Designing a nanobody against a DUF6948 domain-containing protein

The surface this nanobody covers on its target, a DUF6948 domain-containing protein, is mostly beta strand, bordered by loops and a helical stretch near the N terminus. It is rich in glutamates, with basic and hydrophobic side chains among them.

Target sequence: MENEKKNAVYVICRGYYCGVHAGYIKEREGNHVVLNEARRLWKWKAAKGISLSEVAKYGIDASGSRVCTKCGEIWLGDVYEVIPCTGAARKTIEEAADADVG

Starting binder: QVQLVESGGGLVQPGGSLRLSCAASGSIEPFSVMGWYRQAPGEQRESVASMGKYGYTEYADSVKGRFTISRDNAKNTVALQMNSLKPEDTAVYYCHANHLRGGQRYNYWGQGTQVTVSS

A model of the two together, with the target as the first chain:
């Protein structure tokens, strides 16, 4: 069952109003994106480099990042950037602790 | 006009296997999501498995580990391999597909194929 996600595409989405999210891309049409198992990157710091492209390649620095609680499905309406993640990058985001939950 | 045509249903003994297939016509573009729902007599229709065109899959808890969904985006087909079938899997299975247009989800359904699991 876990192996079924190996073929899924994990992405980082950036929108002007909706901010930055990571998750498995389910649907895309124009600027609309639906993600599954999504986490908002409230604050993100690349593990190497400085850009979201490097976050997608190398992952986050968890101590410098604030990753929100996973949601099952989120509809994003103003996505202008969709960046496929490496498996290594995805792992850093999925394994990050929930920011500021107590 | 979108049409979804299921095949592969039938009668099988407990522990057996079936492979359901669904072919879409009337659409050139791949659907955003394709999948399978089922409905037993007196029950509500429930999602069984779904797959987005980018590979994300979802399964009902009751079928995880036994059923495998796959799709061919170029042919607009989806299949459901059902292993280790149980009597409780008996239902009419419906092919489902959707796409987004203008931020709204449009859904399409097949007519259903009967799966019966009994001794």
């Amino acid at each position: 069952m876990e192996n079924e996600k190996k073929n899924a595409v994990y992405v980082i989405c950036r929108g002007y109003y909706c901010g930055v999210h990571a998750g498995y891309i389910k649907e895309r049409e124009g600027n609309h994106v639906v993600l599954n198992e999504a986490r908002r990157l409230w604050k993100w710091k690349a593990a190497k480099g400085i850009s979201l492209s490097e976050v997608a390649k190398y992952g986050i620095d968890a101590s410098g990042s604030r990753v929100c609680t996973k949601c099952g499905e989120i509809w994003l309406g103003d996505v202008y950037e969709v960046i496929p993640c490496t498996g290594a990058a995805r792992k850093t985001i999925e394994e990050a602790a929930d920011a500021d939950v107590g | 006009q979108v049409q979804l045509v299921e095949s592969g249903g039938g009668l099988v003994q407990p522990g057996g296997s079936l492979r359901l297939s669904c072919a879409a016509s009337g659409s050139i573009e791949p659907f955003s999501v394709m999948g399978w729902y089922r409905q037993a007599p007196g029950e509500q229709r429930e999602s069984v498995a779904s797959m987005g065109k980018y590979g994300y899959t979802e399964y009902a808890d009751s079928v995880k580990g036994r059923f495998t969904i796959s799709r061919d985006n170029a042919k607009n087909t989806v299949a459901l391999q059902m292993n280790s079938l149980k009597p409780e899997d008996t239902a009419v299975y419906y092919c489902h597909a959707n796409h987004l247009r203008g931020g709204q989800r449009y859904n399409y359904w097949g007519q259903g194929t009967q799966v019966t699991v009994s001794s």

Every complex here is modelled, so structures and binding outcomes are predictions rather than measurements. Numbering runs sequentially along each chain, without an antibody scheme.

At the start, binder S32 and V33 in CDR1 rest on target E27. In CDR2, Y54 and Y56 lie against the strands and E58 pairs with target K26, while CDR3 reaches target E27, E29, E73 and W75. Each variant is built on, and compared with, the best design so far, called the template.

1. Given S50→N, predicted binding rises. The CDR2 serine has no steady partner, whereas the longer asparagine hydrogen bonds to target K26. That lysine also gains packing from binder Y56 and no longer sits close to binder R105, which may relieve repulsion between their positive charges. N50 joins the template.

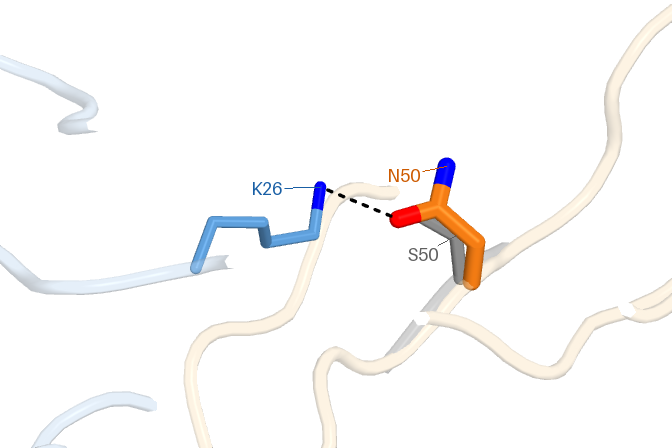
S50→N beside target K26, with the old side chain gray, the new one orange and target residues blue. Throughout, dashed lines are the polar contacts of just the one model drawn; the description keeps to bonds found in a majority of the models.

2. Within the binder, R105→L greatly decreases predicted affinity. This CDR3 arginine forms salt bridges with target E27 and E73 and lies against W75. Leucine cannot pair with either carboxylate, which probably explains why the variant finds no reliable binding position.

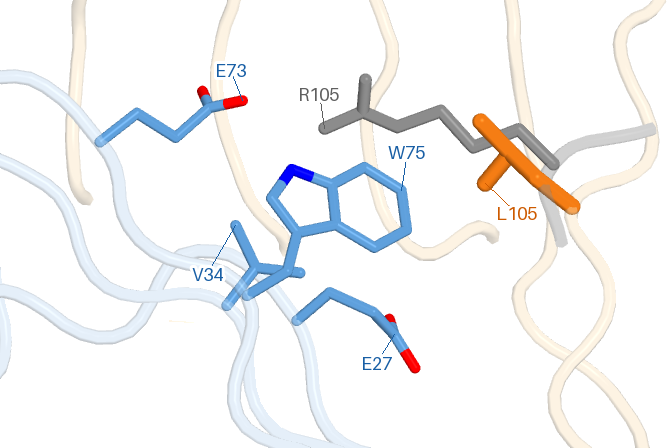
R105→L with target E27, V34, E73 and W75.

3. The modelled interaction with the S32→Y + G52→E variant suffers badly. In the template, binder S32 rests on target E27 and binder G52 grazes target K26. The variant cannot be placed with confidence. Crowding by either larger side chain is plausible, as is repulsion of the new glutamate, but their effects are not separated.

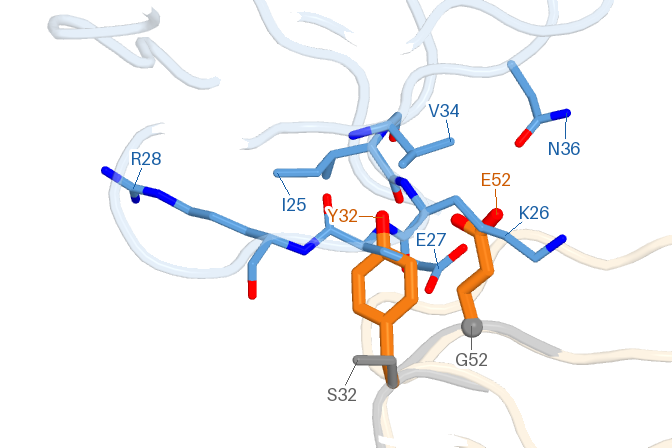
S32→Y + G52→E laid onto the template's pose, with target I25 through R28, V34 and N36.

4. With T57→L, computed binding drops steeply. This CDR2 position is peripheral: threonine skims target E4, and leucine skims target N3. Elsewhere, target K26 loses its contacts with binder N50 and Y56 and is again close to binder R105, while Y56 also stops packing against target E37. The harm therefore seems indirect.

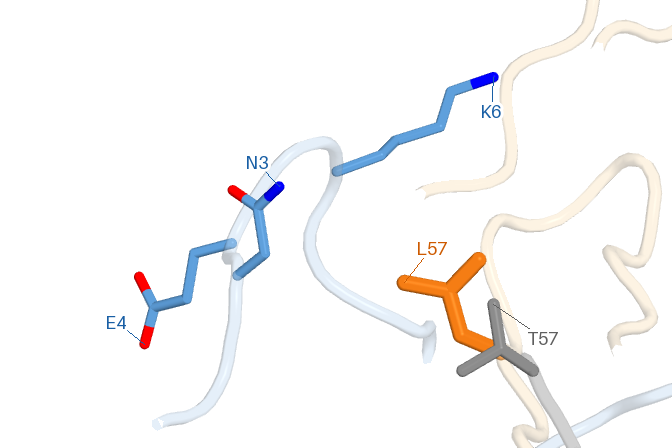
T57→L near target N3, E4 and K6.

5. The S32→I + M51→I change sharply lowers expected affinity. Isoleucine replaces a small polar residue against target E27 and a flexible CDR2 residue that hardly reaches target K26. No dependable complex emerges. A beta-branched side chain may fit poorly at either site, though neither can be singled out.

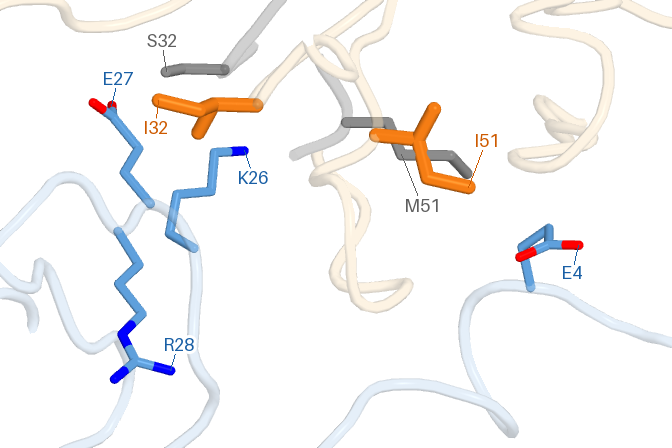
S32→I + M51→I with target E4, K26, E27 and R28.

6. For the K53→R + R105→Y variant, the predicted interaction suffers severely, and its geometry is uncertain. Binder position 53, only brushing target K26 in the template, keeps its charge. Position 105 loses the charge that pairs with target E27 and E73, making it the likelier cause in light of variant 2.

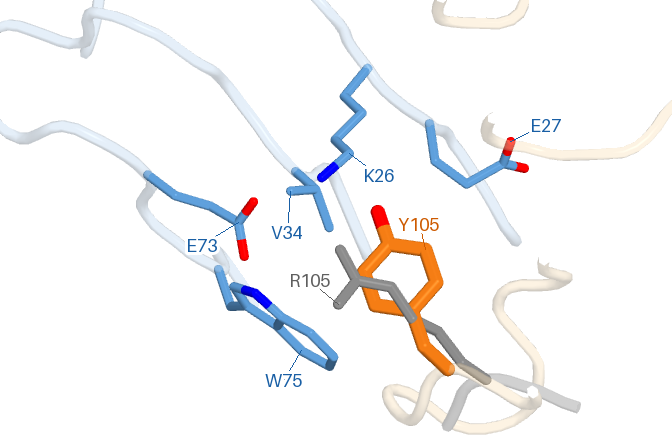
R105→Y with target K26, E27, V34, E73 and W75.

7. Given S32→Q + G55→M, modelled binding rises. Glutamine keeps the packing against target E27 and adds a hydrogen bond to the backbone of target R28. In CDR2, methionine settles against target N7, where glycine only skirted E4, N7 and A8. Binder Y54 gains contact with target K26, and target E27 trades packing from binder L100 for a hydrogen bond from binder N98. The extra reach of either side chain could be responsible, and both are carried forward.

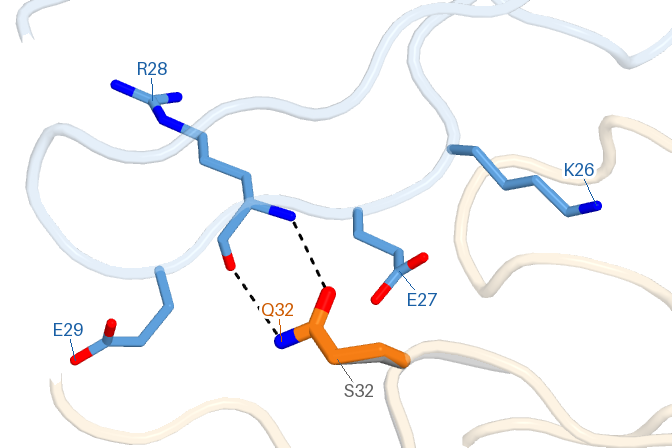
S32→Q with target K26, E27, R28 and E29.

8. The Y54→Q substitution greatly reduces predicted affinity. The tyrosine spreads across target V9, I25, K26, E27 and R28, and without it the binder has no well-defined placement. A broad ring probably suits these hydrophobic residues, and the aliphatic stems of the charged ones, far better than a flexible amide.

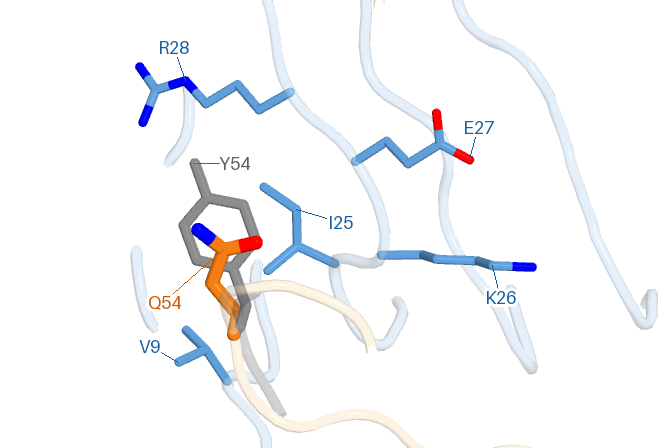
Y54→Q with target V9 and I25 through R28.

9. The computed interaction with the M55→I + E58→D variant suffers heavily. Isoleucine retains contact with target N7 and adds A8, aspartate keeps the salt bridge to target K26, and binder T57 and Y59 gain hydrogen bonds to target E4. These contacts do not explain the loss.

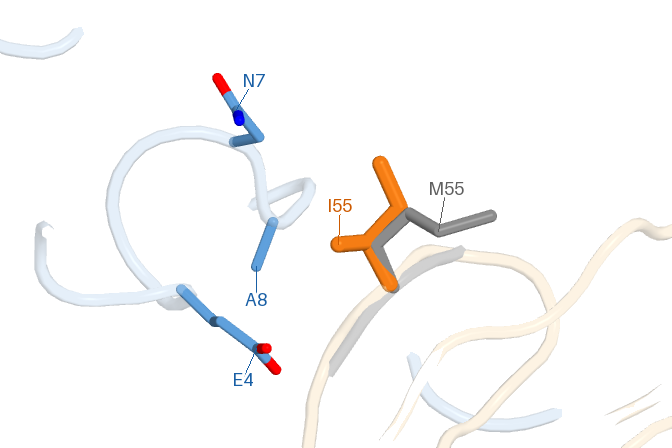
M55→I near target E4, N7 and A8.

10. With R105→Y alone, predicted binding plunges, and no convincing arrangement is found. Tyrosine could in principle stack on target W75, but it cannot replace the salt bridges to target E27 and E73. Since leucine also fares badly, the positive charge looks important.

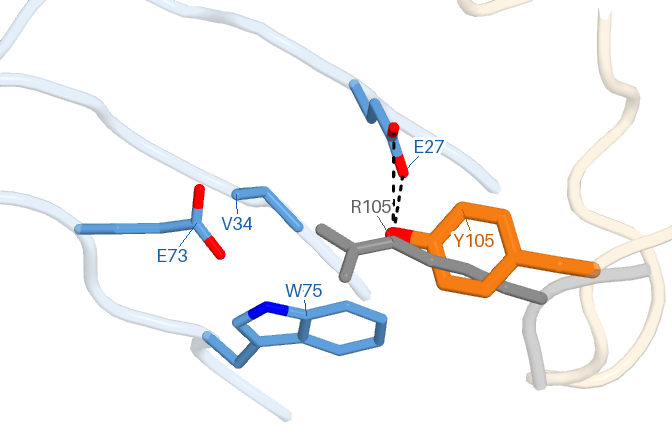
R105→Y with target E27, V34, E73 and W75.

11. Within the binder, Q32→S + N50→S strongly decreases expected affinity. Restoring both serines removes the hydrogen bonds to target K26 and the R28 backbone, along with binder N98's bond to target E27. Target K26 also loses packing from binder Y54 and Y56 and again lies near binder R105. A regained backbone bond between Y54 and target V9 apparently cannot compensate.

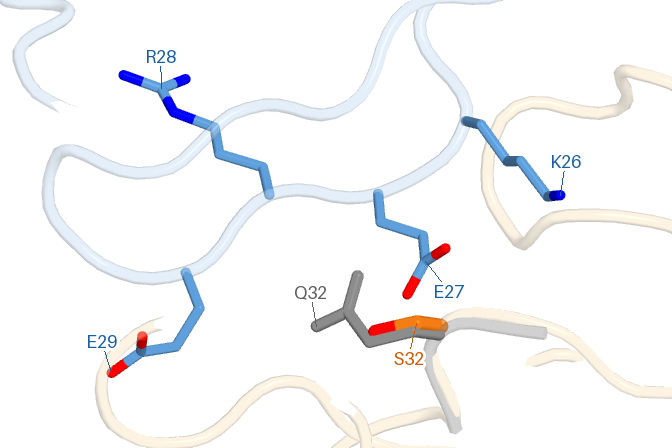
Q32→S with target K26, E27, R28 and E29.

12. The modelled interaction with the K53→R + T57→S variant benefits. Where lysine only grazes target K26 and R28, arginine hydrogen bonds to the R28 backbone, and its own backbone bonds to that of K26. Binder S57 just brushes target E4, where threonine has no steady contact. The new bonds point toward R53, though this pair does not isolate it. Both substitutions enter the template.

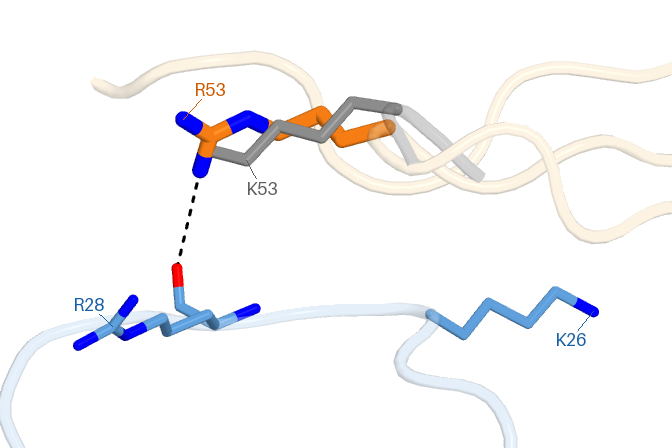
K53→R beside target K26 and R28.

13. Given R53→S, computed binding drops sharply. Serine loses both hydrogen bonds and scarcely reaches target K26. Binder Y54 also loses its packing against target K26 and E27, although binder L100 regains E27. This suggests that arginine both grips the target strand and helps seat the neighbouring tyrosine.

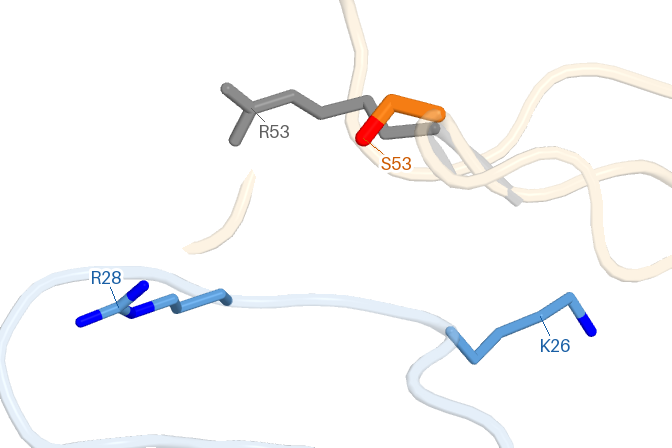
R53→S beside target K26 and R28.

14. The Y56→E + R105→F change cuts predicted affinity drastically, leaving no trustworthy model of the complex. Binder Y56 covers target A8, Y24, K26, N36 and E37 and hydrogen bonds to E37. Glutamate removes that ring and would put like charges together, while phenylalanine forfeits the salt bridges to target E27 and E73. Either might be enough.

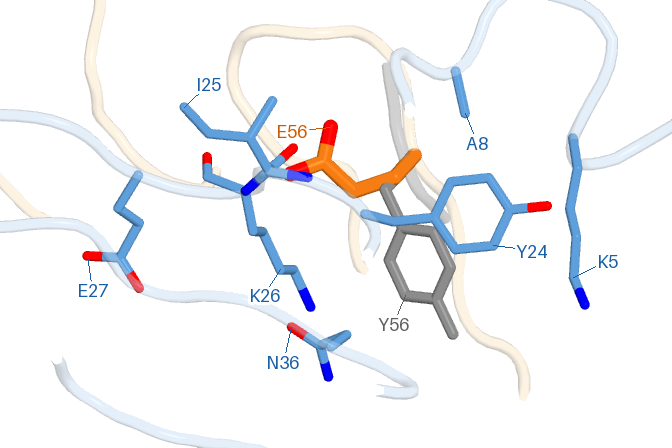
Y56→E laid onto the template's pose, with target K5, A8, Y24 through E27, and N36.

15. For the Y56→F + S57→E variant, the expected interaction suffers greatly. Phenylalanine keeps most of the ring's packing and adds target K5, but loses target K26 and the hydrogen bond to E37. Binder E57 now presses against target E4, one acid against another. The missing hydroxyl, the repulsion or both may be responsible.

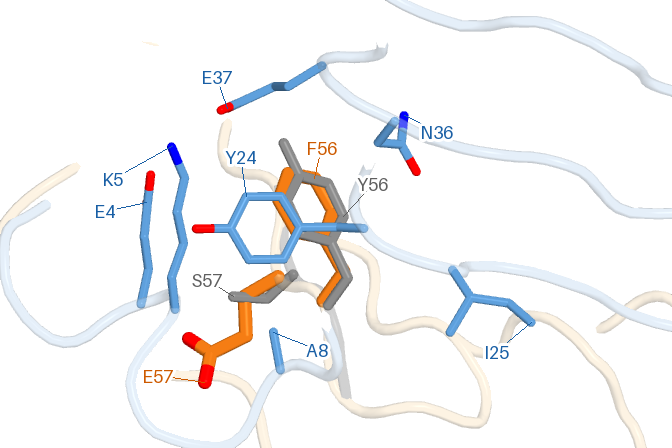
Y56→F + S57→E with target E4, K5, A8, Y24, I25, N36 and E37.

16. With G52→D + R101→L, predicted binding falls a long way, and the binder's position becomes uncertain. In the template, G52 only lightly meets target K26, and R101 in CDR3 does the same with target E29. The pair makes the binder more negative against an acidic surface, and aspartate may not fit where glycine does.

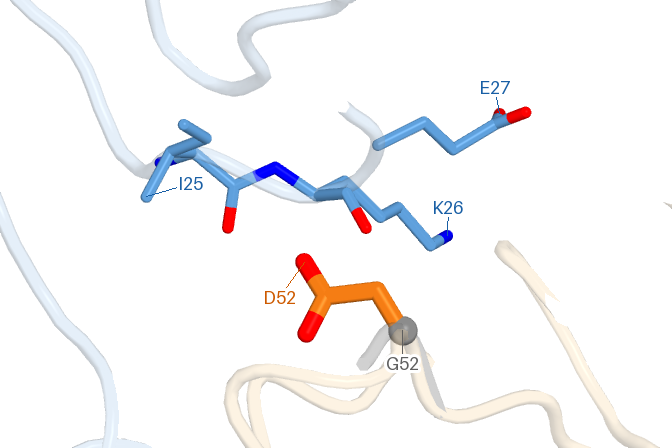
G52→D laid onto the template's pose, with target I25, K26 and E27.

17. Within the binder, M55→K + Q104→L greatly decreases modelled affinity. Lysine lies against target N7 as methionine does, and CDR3 position 104 has no steady target contact before or after. The contacts leave this result unexplained.

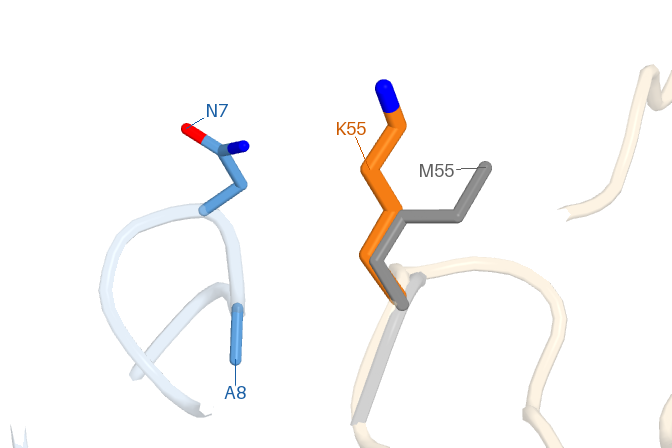
M55→K near target N7 and A8.

The best design overall is variant 12, which carries S32→Q + S50→N + K53→R + G55→M + T57→S. It is predicted to bind far better than the starting binder, and its interface is modelled with confidence.

Final binder: QVQLVESGGGLVQPGGSLRLSCAASGSIEPFQVMGWYRQAPGEQRESVANMGRYMYSEYADSVKGRFTISRDNAKNTVALQMNSLKPEDTAVYYCHANHLRGGQRYNYWGQGTQVTVSS

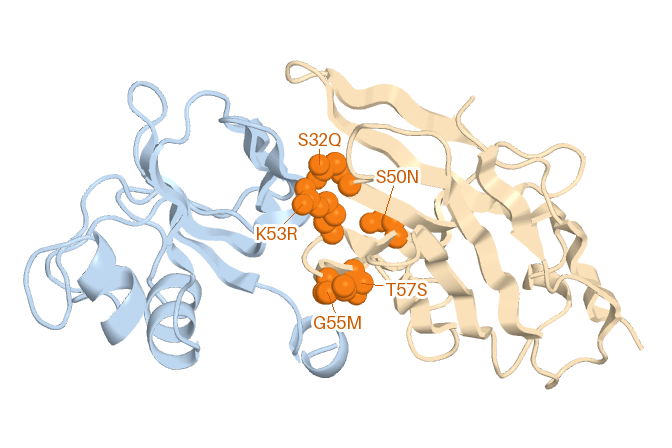
The whole final complex, with the target pale blue, the binder pale orange and side chains that differ from the start as orange spheres.

So what does this target want? The predictions favor a binder that surrounds the target strand from K26 to E29 with polar partners. Binder N50 and E58 engage K26, the long hydrogen-bond donors at binder Q32 and R53 reach the R28 backbone, binder N98 bonds to E27, and the backbone of binder G102 and G103 holds E29. They also favor arginine at binder 105, bridging target E27 and E73, and tyrosines at binder 54 and 56 for broad packing. Binder M55 and S57 are compatible with the edge near the target's N terminus, though neither is tested alone.

The predictions argue against uncharged replacements at binder 105, serine at 53, loss of the ring at 54 and leucine at 57. More tentatively, since the evidence comes from paired substitutions, they disfavor bulky hydrophobic side chains at 32 and new acidic ones at 52, 56 or 57.